Researcher: The target is tRNA (guanine-N(7)-)-methyltransferase from Candidatus Saccharibacteria.

Target sequence: MLDPNDFIISRKRKKYRFAKFANSPLCYEFDEWAKQAIDVVEVGAGNGLFSVELAARYPERQFVALDVKGDRLQHGAYQAAERGLTNVRFVRARADQLLELFEAGSLALIWVTFPDPFPRKRSAGRRLTNPTFLTKYRELLAPRGMLHLKHDNRDFFHWSLEQLVSDGWHIEELSFDLHESELSNDYKILTTYEQRWLSEGLVTNFVKACPYR

Starting minibinder: MLISQEEKEEILEEFGLEGEESDEELKEAFIEFMEELIPYESDLELAKKFAKTNSIEDIYEVLGYMVAASQNEKTDGEYLDKAFDKIEEYLAQ

Predicted starting complex, target first:
């Protein structure tokens, strides 16, 4: 059992959150994770609460929330444990490591939720919807697998649509105002980001895309 | 750019560091922090090169941007971009 004082980088609360991550049976470091059957991955999951809610709705599916921030992921892990969920795990890894974590052609769904948009053109390579990442998502998705993206920044969302179309993805569902749309209630599960900002006028854009026909 | 002792102390406190760390210990802490924030191996490799080739004073300036990146809920990636702009400037010298 790791003590908060074993971590170099931490304010008092941050040390505690790192220790909580390390001590949770639902949390994995990159080197601890062995490839296994997973249905859904959320990339850039933050605290992972979106994945927790999906996992509660679909107990027959296996979920992974992926983020670099173990101090954030532990929040979702402890909420999942409190709710008695066993079908969601929390992996601390970089998004560019995706192919090392999951079997090619195996994922039913990849969710990308509110990634940093990096609005400067020279920073486009940092966007989680750039062609390098689209190639990784394509490789991981099963033949009928889907990519879901939701985001409030319209320039980032429009750019992402251009990347999807240019890279040969097929747009299956699209909304520029998700929470007022007739689309699935699963897409409307509020991330912590949305809970914070919807009352302030945030409008969520959503796309569901398939890399295969 | 020189940062004040007060700014250094604020950065150290954010990371739970006591200020008694050697230069090498501080560089290790910097890399560990970058691993927490950076989703790309190429950016992480650049940060590692920077830590090996540059002074602790240079590292503190970059850490200031990374602290801002970690503390802000809605940043658009601005602080990460500024951190790497600075890293690139230092590596070009």
């Amino acid at each position: 059992m790791l003590d908060p004082n074993d971590f170099i980088i931490s304010r008092k609360r941050k040390k505690y959150r790192f220790a909580k991550f390390a001590n949770s049976p639902l949390c994995y470091e990159f080197d601890e994770w062995a490839k296994q059957a997973i249905d859904v991955v959320e990339v850039g999951a933050g605290n992972g609460l979106f994945s927790v809610e999906l996992a509660a709705r679909y107990p027959e599916r296996q979920f992974v929330a992926l983020d670099v921030k173990g101090d954030r992921l532990q929040h979702g892990a402890y909420q999942a444990a409190e709710r008695g969920l066993t079908n969601v795990r929390f992996v601390r890894a970089r998004a560019d490591q995706l192919l090392e974590l999951f079997e090619a052609g195996s994922l039913a769904l990849i969710w990308v939720t509110f990634p940093d948009p990096f609005p400067r053109k020279r920073s486009a390579g940092r966007r989680l919807t750039n062609p390098t990442f689209l190639t990784k998502y394509r490789e991981l998705l099963a033949p009928r697998g889907m990519l879901h993206l939701k985001h409030d920044n319209r320039d980032f969302f429009h750019w992402s649509l251009e990347q999807l179309v240019s890279d040969g993805w097929h747009i299956e569902e699209l909304s520029f105002d998700l929470h007022e749309s007739e689309l699935s209630n699963d897409y409307k599960i509020l991330t912590t980001y949305e809970q914070r900002w919807l009352s302030e006028g945030l409008v969520t854009n959503f796309v569901k895309a398939c890399p295969y026909r | 750019m020189l940062i004040s002792q007060e700014e250094k102390e604020e950065i150290l406190e954010e990371f739970g560091l006591e200020g008694e760390e050697s230069d090498e210990e501080l560089k290790e802490a910097f890399i560990e922090f970058m691993e927490e924030l950076i989703p790309y191996e190429s950016d992480l490799e650049l940060a590692k090169k920077f830590a090996k080739t540059n002074s602790i004073e240079d590292i503190y300036e970059v850490l200031g941007y990374m602290v801002a990146a970690s503390q802000n809920e809605k940043t658009d990636g601005e602080y990460l971009d500024k951190a790497f702009d600075k890293i690139e400037e230092y590596l070009a010298q």

All structures and outcomes here are computed predictions, with no binding measured.

The first step puts phenylalanine in place of the binder's Glu36, in helix 2. What happens?

Modeller: Predicted binding is about the same, so the starting design remains the template, the best design so far. Glutamate forms a salt bridge with target Lys14 but sits near the like-charged Asp71. The ring keeps contact with target Phe18 and adds Arg92, while salt bridges elsewhere disappear. Gains and losses may cancel.

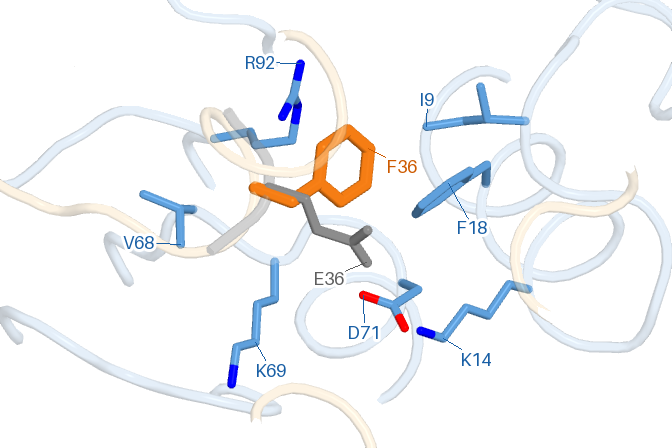
Phenylalanine (orange) in place of Glu36 (gray), with target residues including Lys14, Phe18 and Arg92 in blue. Only one of the repeated predictions is pictured each time, with dashes for its possible hydrogen bonds; the text goes by what most predictions agree on, which may be fewer bonds.

Researcher: And tyrosine in place of Asp81, in helix 5?

Modeller: That is predicted to weaken binding, so aspartate stays. It pairs with target Arg120 and Arg126, hydrogen-bonds to Ser123 and rests against Phe118. The variant cannot be placed reliably, but a bulky neutral ring probably suits this positive patch poorly.

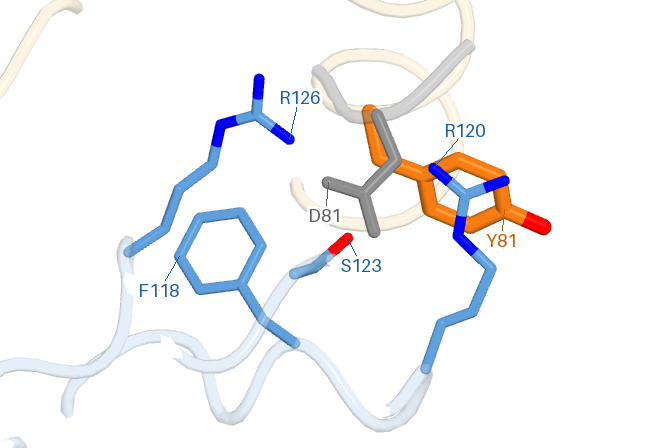
Tyrosine in place of Asp81, overlaid on the template's pose near target Arg120, Ser123 and Arg126.

Researcher: What about threonine in place of loop residue Tyr40?

Modeller: It is predicted to be tolerated, without improving the template. Tyrosine lies against target Arg126 and Phe133 and hydrogen-bonds to the Arg126 backbone. Threonine keeps only Phe133 as the binder shifts, suggesting the ring is dispensable.

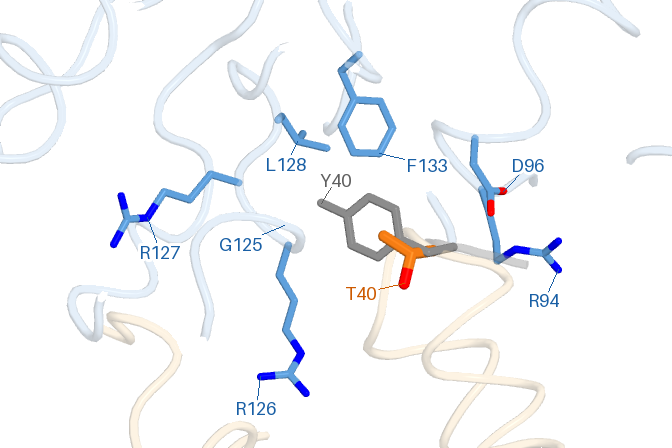
Threonine in place of Tyr40, near target Arg126 and Phe133.

Researcher: Tyrosine in place of Lys74, in another loop?

Modeller: This replacement is predicted to be damaging and is dropped. Lysine's charge pairs with target Asp152 while its long side chain meets Tyr193 and Trp197. Tyrosine presumably cannot do both jobs, though the variant's position is too uncertain to tell.

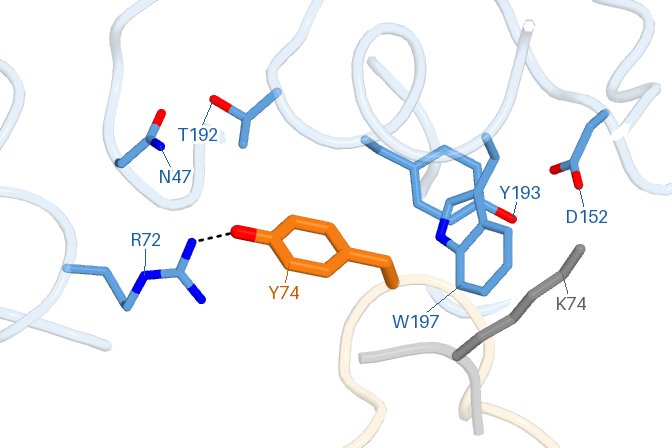
Tyrosine in place of Lys74, near target Asp152, Tyr193 and Trp197.

Researcher: Glutamine in place of loop residue Pro39?

Modeller: Predicted binding is far stronger, and this becomes the template. Proline only grazes the target. With the binder repositioned, glutamine nestles against target Ala95 and Leu128 and hydrogen-bonds to the Ala95 backbone, while its own backbone bonds to that of Asp96. Removing proline's rigid ring may let the loop settle closer.

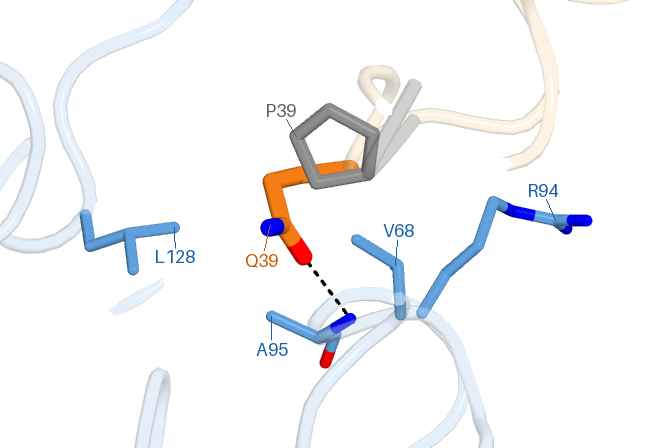
Glutamine in place of Pro39, near target Ala95 and Leu128.

Researcher: How does glutamate in place of Ala29, in helix 2, fare?

Modeller: Predicted binding hardly changes, and alanine stays. Its contact with target Ile9 gives way to a glancing one with Arg11, without a salt bridge.

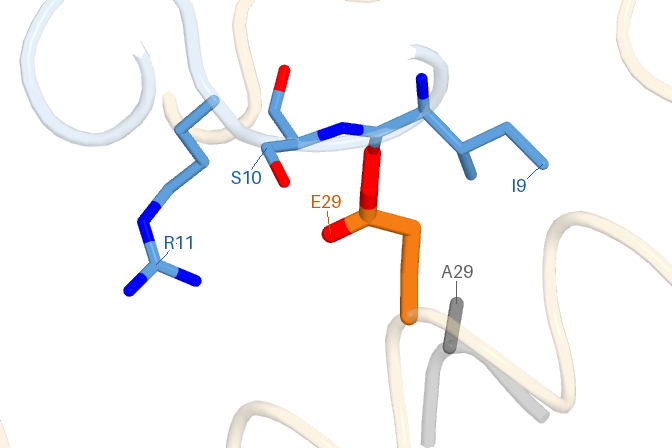
Glutamate in place of Ala29, near target Ile9 and Arg11.

Researcher: Phenylalanine in place of Leu37, in the same helix?

Modeller: It is predicted to boost binding and joins the template. Both side chains merely brush target Val68 and Lys69, so their own contacts don't explain the gain. The binder's neighbouring Glu36 now touches Lys69 and bonds to it through its backbone, so the benefit may be indirect.

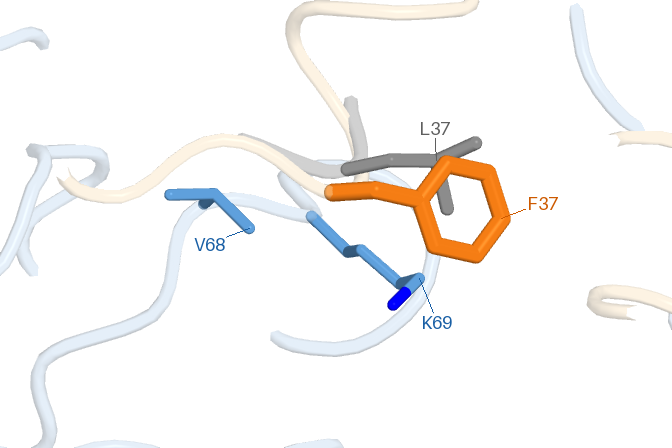
Phenylalanine in place of Leu37, near target Val68 and Lys69.

Researcher: What does isoleucine in place of Tyr40 do?

Modeller: This step is predicted to be advantageous and is carried forward. In the template, tyrosine hydrogen-bonds to target Asn130 and the Gly125 backbone and touches Phe133. Isoleucine keeps only Phe133. A compact hydrophobic side chain may suit that ring better than tyrosine or polar threonine, although threonine was assessed on an earlier template.

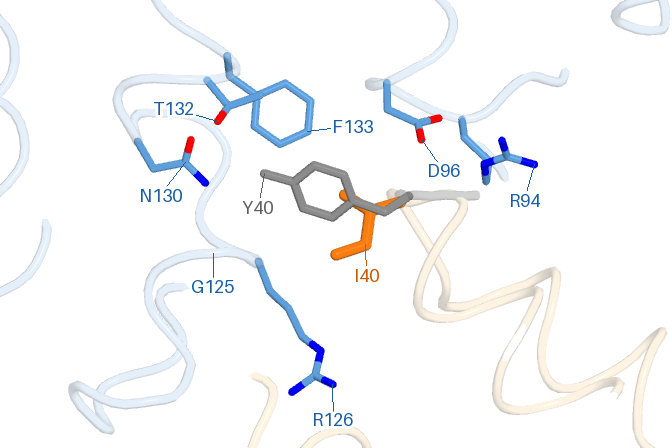
Isoleucine in place of Tyr40, near target Gly125, Asn130 and Phe133.

Researcher: Tyrosine in place of Glu41, in helix 3?

Modeller: The predicted effect is neutral, so the template stands. The salt bridge to target Arg94 goes, but so does a like-charge encounter with Asp96, perhaps compensating. The binder's backbone hydrogen bond to Asp96 survives.

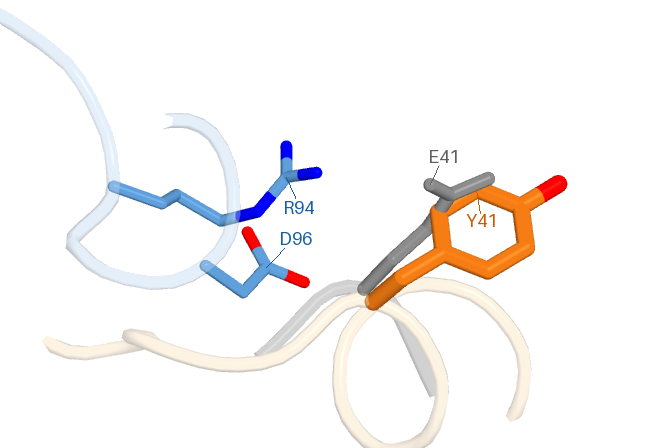
Tyrosine in place of Glu41, near target Arg94 and Asp96.

Researcher: Tryptophan in place of loop residue Leu17?

Modeller: Predicted binding is similar, and leucine stays. It has no consistent target contact, and even the larger tryptophan only skims target Ile8 as the binder shifts.

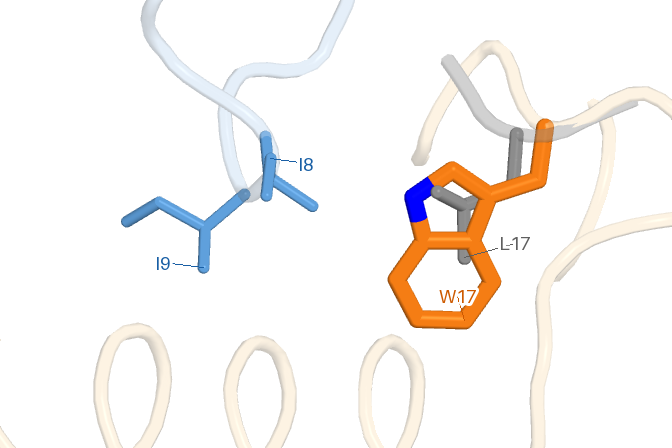
Tryptophan in place of Leu17, near target Ile8 and Ile9.

Researcher: And tyrosine in place of Phe37?

Modeller: The added hydroxyl is predicted to be tolerated, but is not adopted. Tyrosine sits more fully against target Lys69. However, the binder moves and its Asp76 loses target Pro117 and Phe118, possibly offsetting that.

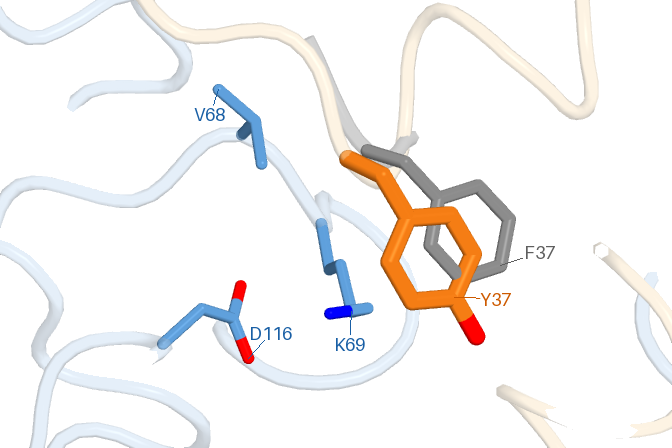
Tyrosine in place of Phe37, near target Val68 and Lys69.

Researcher: Isoleucine in place of Gln39?

Modeller: Predicted binding holds level, so glutamine remains. Isoleucine loses the hydrogen bond to target Ala95, keeps the Asp96 backbone bond and Leu128 contact, and reaches Phe133. What both residues share may be what sets them above proline.

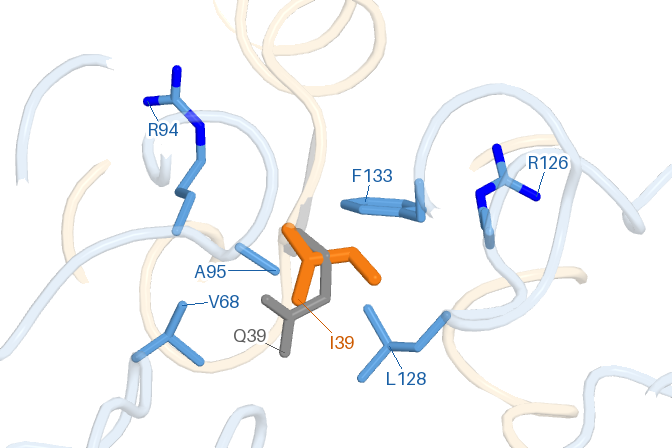
Isoleucine in place of Gln39, near target Ala95, Leu128 and Phe133.

Researcher: What about tyrosine in place of Asp85, in helix 5?

Modeller: It is predicted to be tolerated, leaving the template unchanged. Salt bridges to target Arg120 and Arg122 give way to a faint touch on Arg122. New packing elsewhere, including binder Leu80 against target Asp116, may make up the difference.

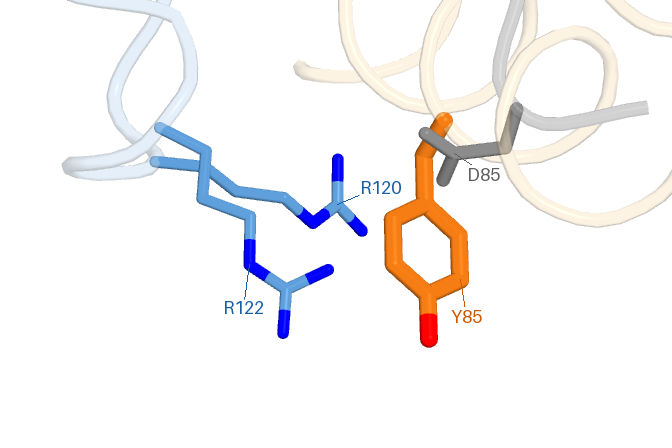
Tyrosine in place of Asp85, near target Arg120 and Arg122.

Researcher: Alanine in place of Glu41?

Modeller: There is no clear change in predicted binding, and glutamate stays. Like tyrosine, alanine sheds both the attraction to target Arg94 and the repulsion from Asp96 while keeping the backbone hydrogen bond. The side chain seems to matter little overall.

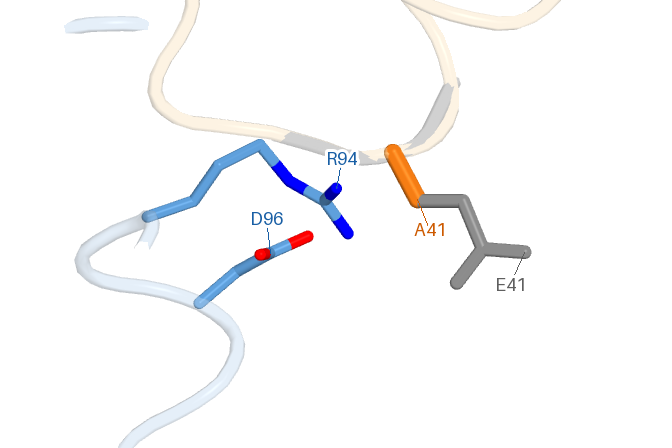
Alanine in place of Glu41, near target Arg94 and Asp96.

Researcher: Isoleucine in place of Glu36?

Modeller: This step is predicted to be neutral and is not kept. Isoleucine trades the salt bridge to target Lys14 for contact with Phe18, removes the charge near Asp71 and retains the backbone bond to Lys69. As with phenylalanine, the exchange looks even.

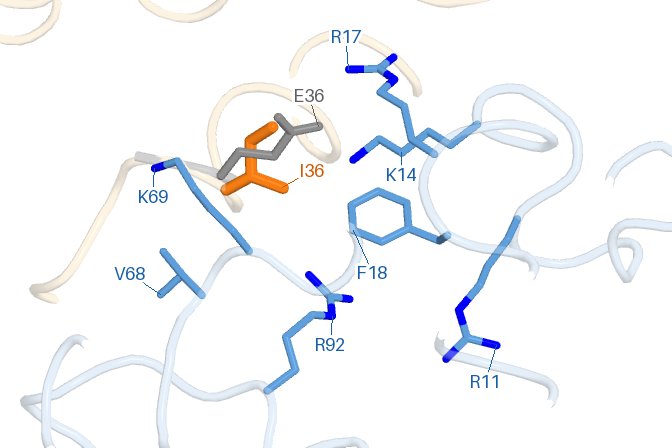
Isoleucine in place of Glu36, near target Lys14, Phe18 and Lys69.

Researcher: Glutamine in place of Ala29?

Modeller: Predicted binding is essentially unchanged, so alanine remains. On this template, neither residue keeps a lasting contact with the target.

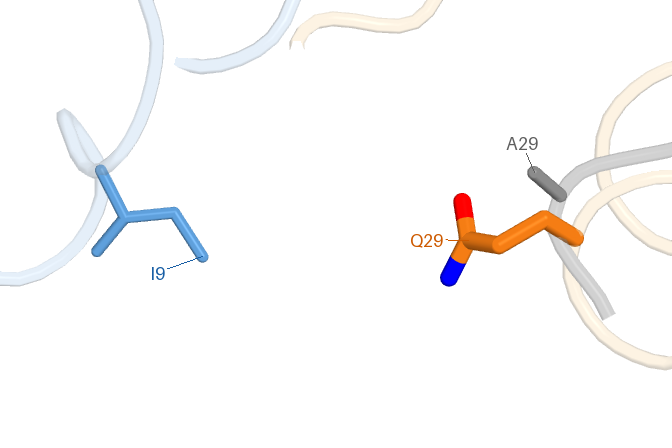
Glutamine in place of Ala29, near target Ile9.

Researcher: Aspartate in place of Phe15, in helix 1?

Modeller: The replacement is predicted to be tolerated but does not displace the template. Phenylalanine lies against target Arg11, whereas aspartate meets Lys12. The binder shifts, bringing its Leu26 and Phe33 against target Phe7, which may compensate for the missing ring.

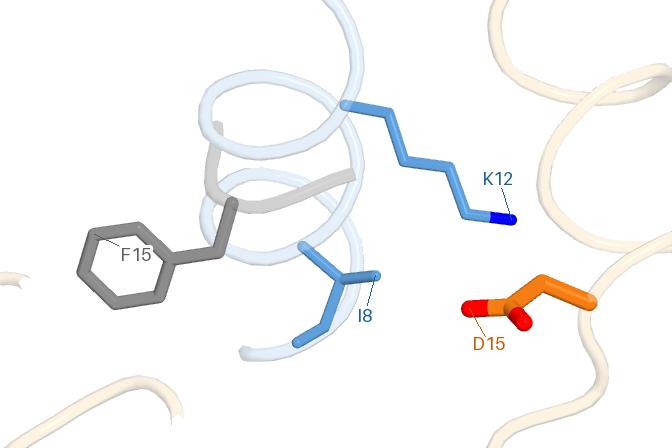
Aspartate in place of Phe15, with the old binder overlaid on the new pose near target Ile8 and Lys12.

Researcher: Which design ranks highest overall?

Modeller: The one with phenylalanine in place of Leu37, glutamine in place of Pro39 and isoleucine in place of Tyr40. Its predicted binding is far stronger than the starting design's, and its interface is modelled with confidence.

Its sequence: MLISQEEKEEILEEFGLEGEESDEELKEAFIEFMEEFIQIESDLELAKKFAKTNSIEDIYEVLGYMVAASQNEKTDGEYLDKAFDKIEEYLAQ

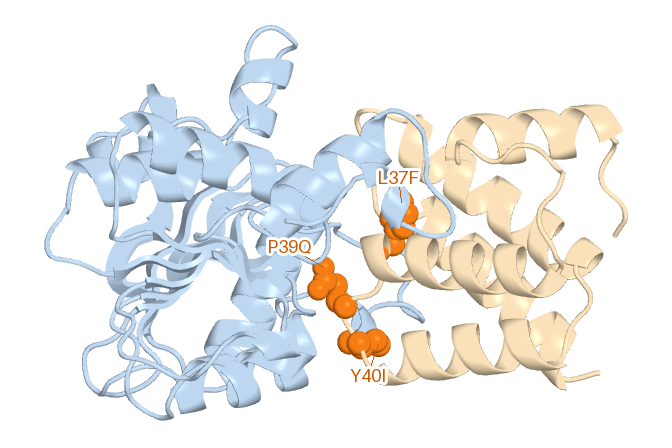
The whole final complex, with the target pale blue, the binder pale orange and the side chains that differ from the start as orange spheres.

Researcher: What does this target want from a binder?

Modeller: The predictions favor glutamine or isoleucine at binder position 39, lying against target Leu128 with a backbone bond to Asp96. They also favor an aromatic ring at 37, near target Lys69, and a compact hydrophobic residue at 40, against target Phe133. Binder Lys74 supplies a long, positive side chain for target Asp152, Tyr193 and Trp197, and binder Asp81 a small, negative one for target Arg120 and Arg126.

Binder positions 15, 17, 29, 36, 41 and 85 accept the replacements tried, so not every salt bridge appears essential. The predictions argue against proline at 39 and against trading the charge at 74 or 81 for tyrosine.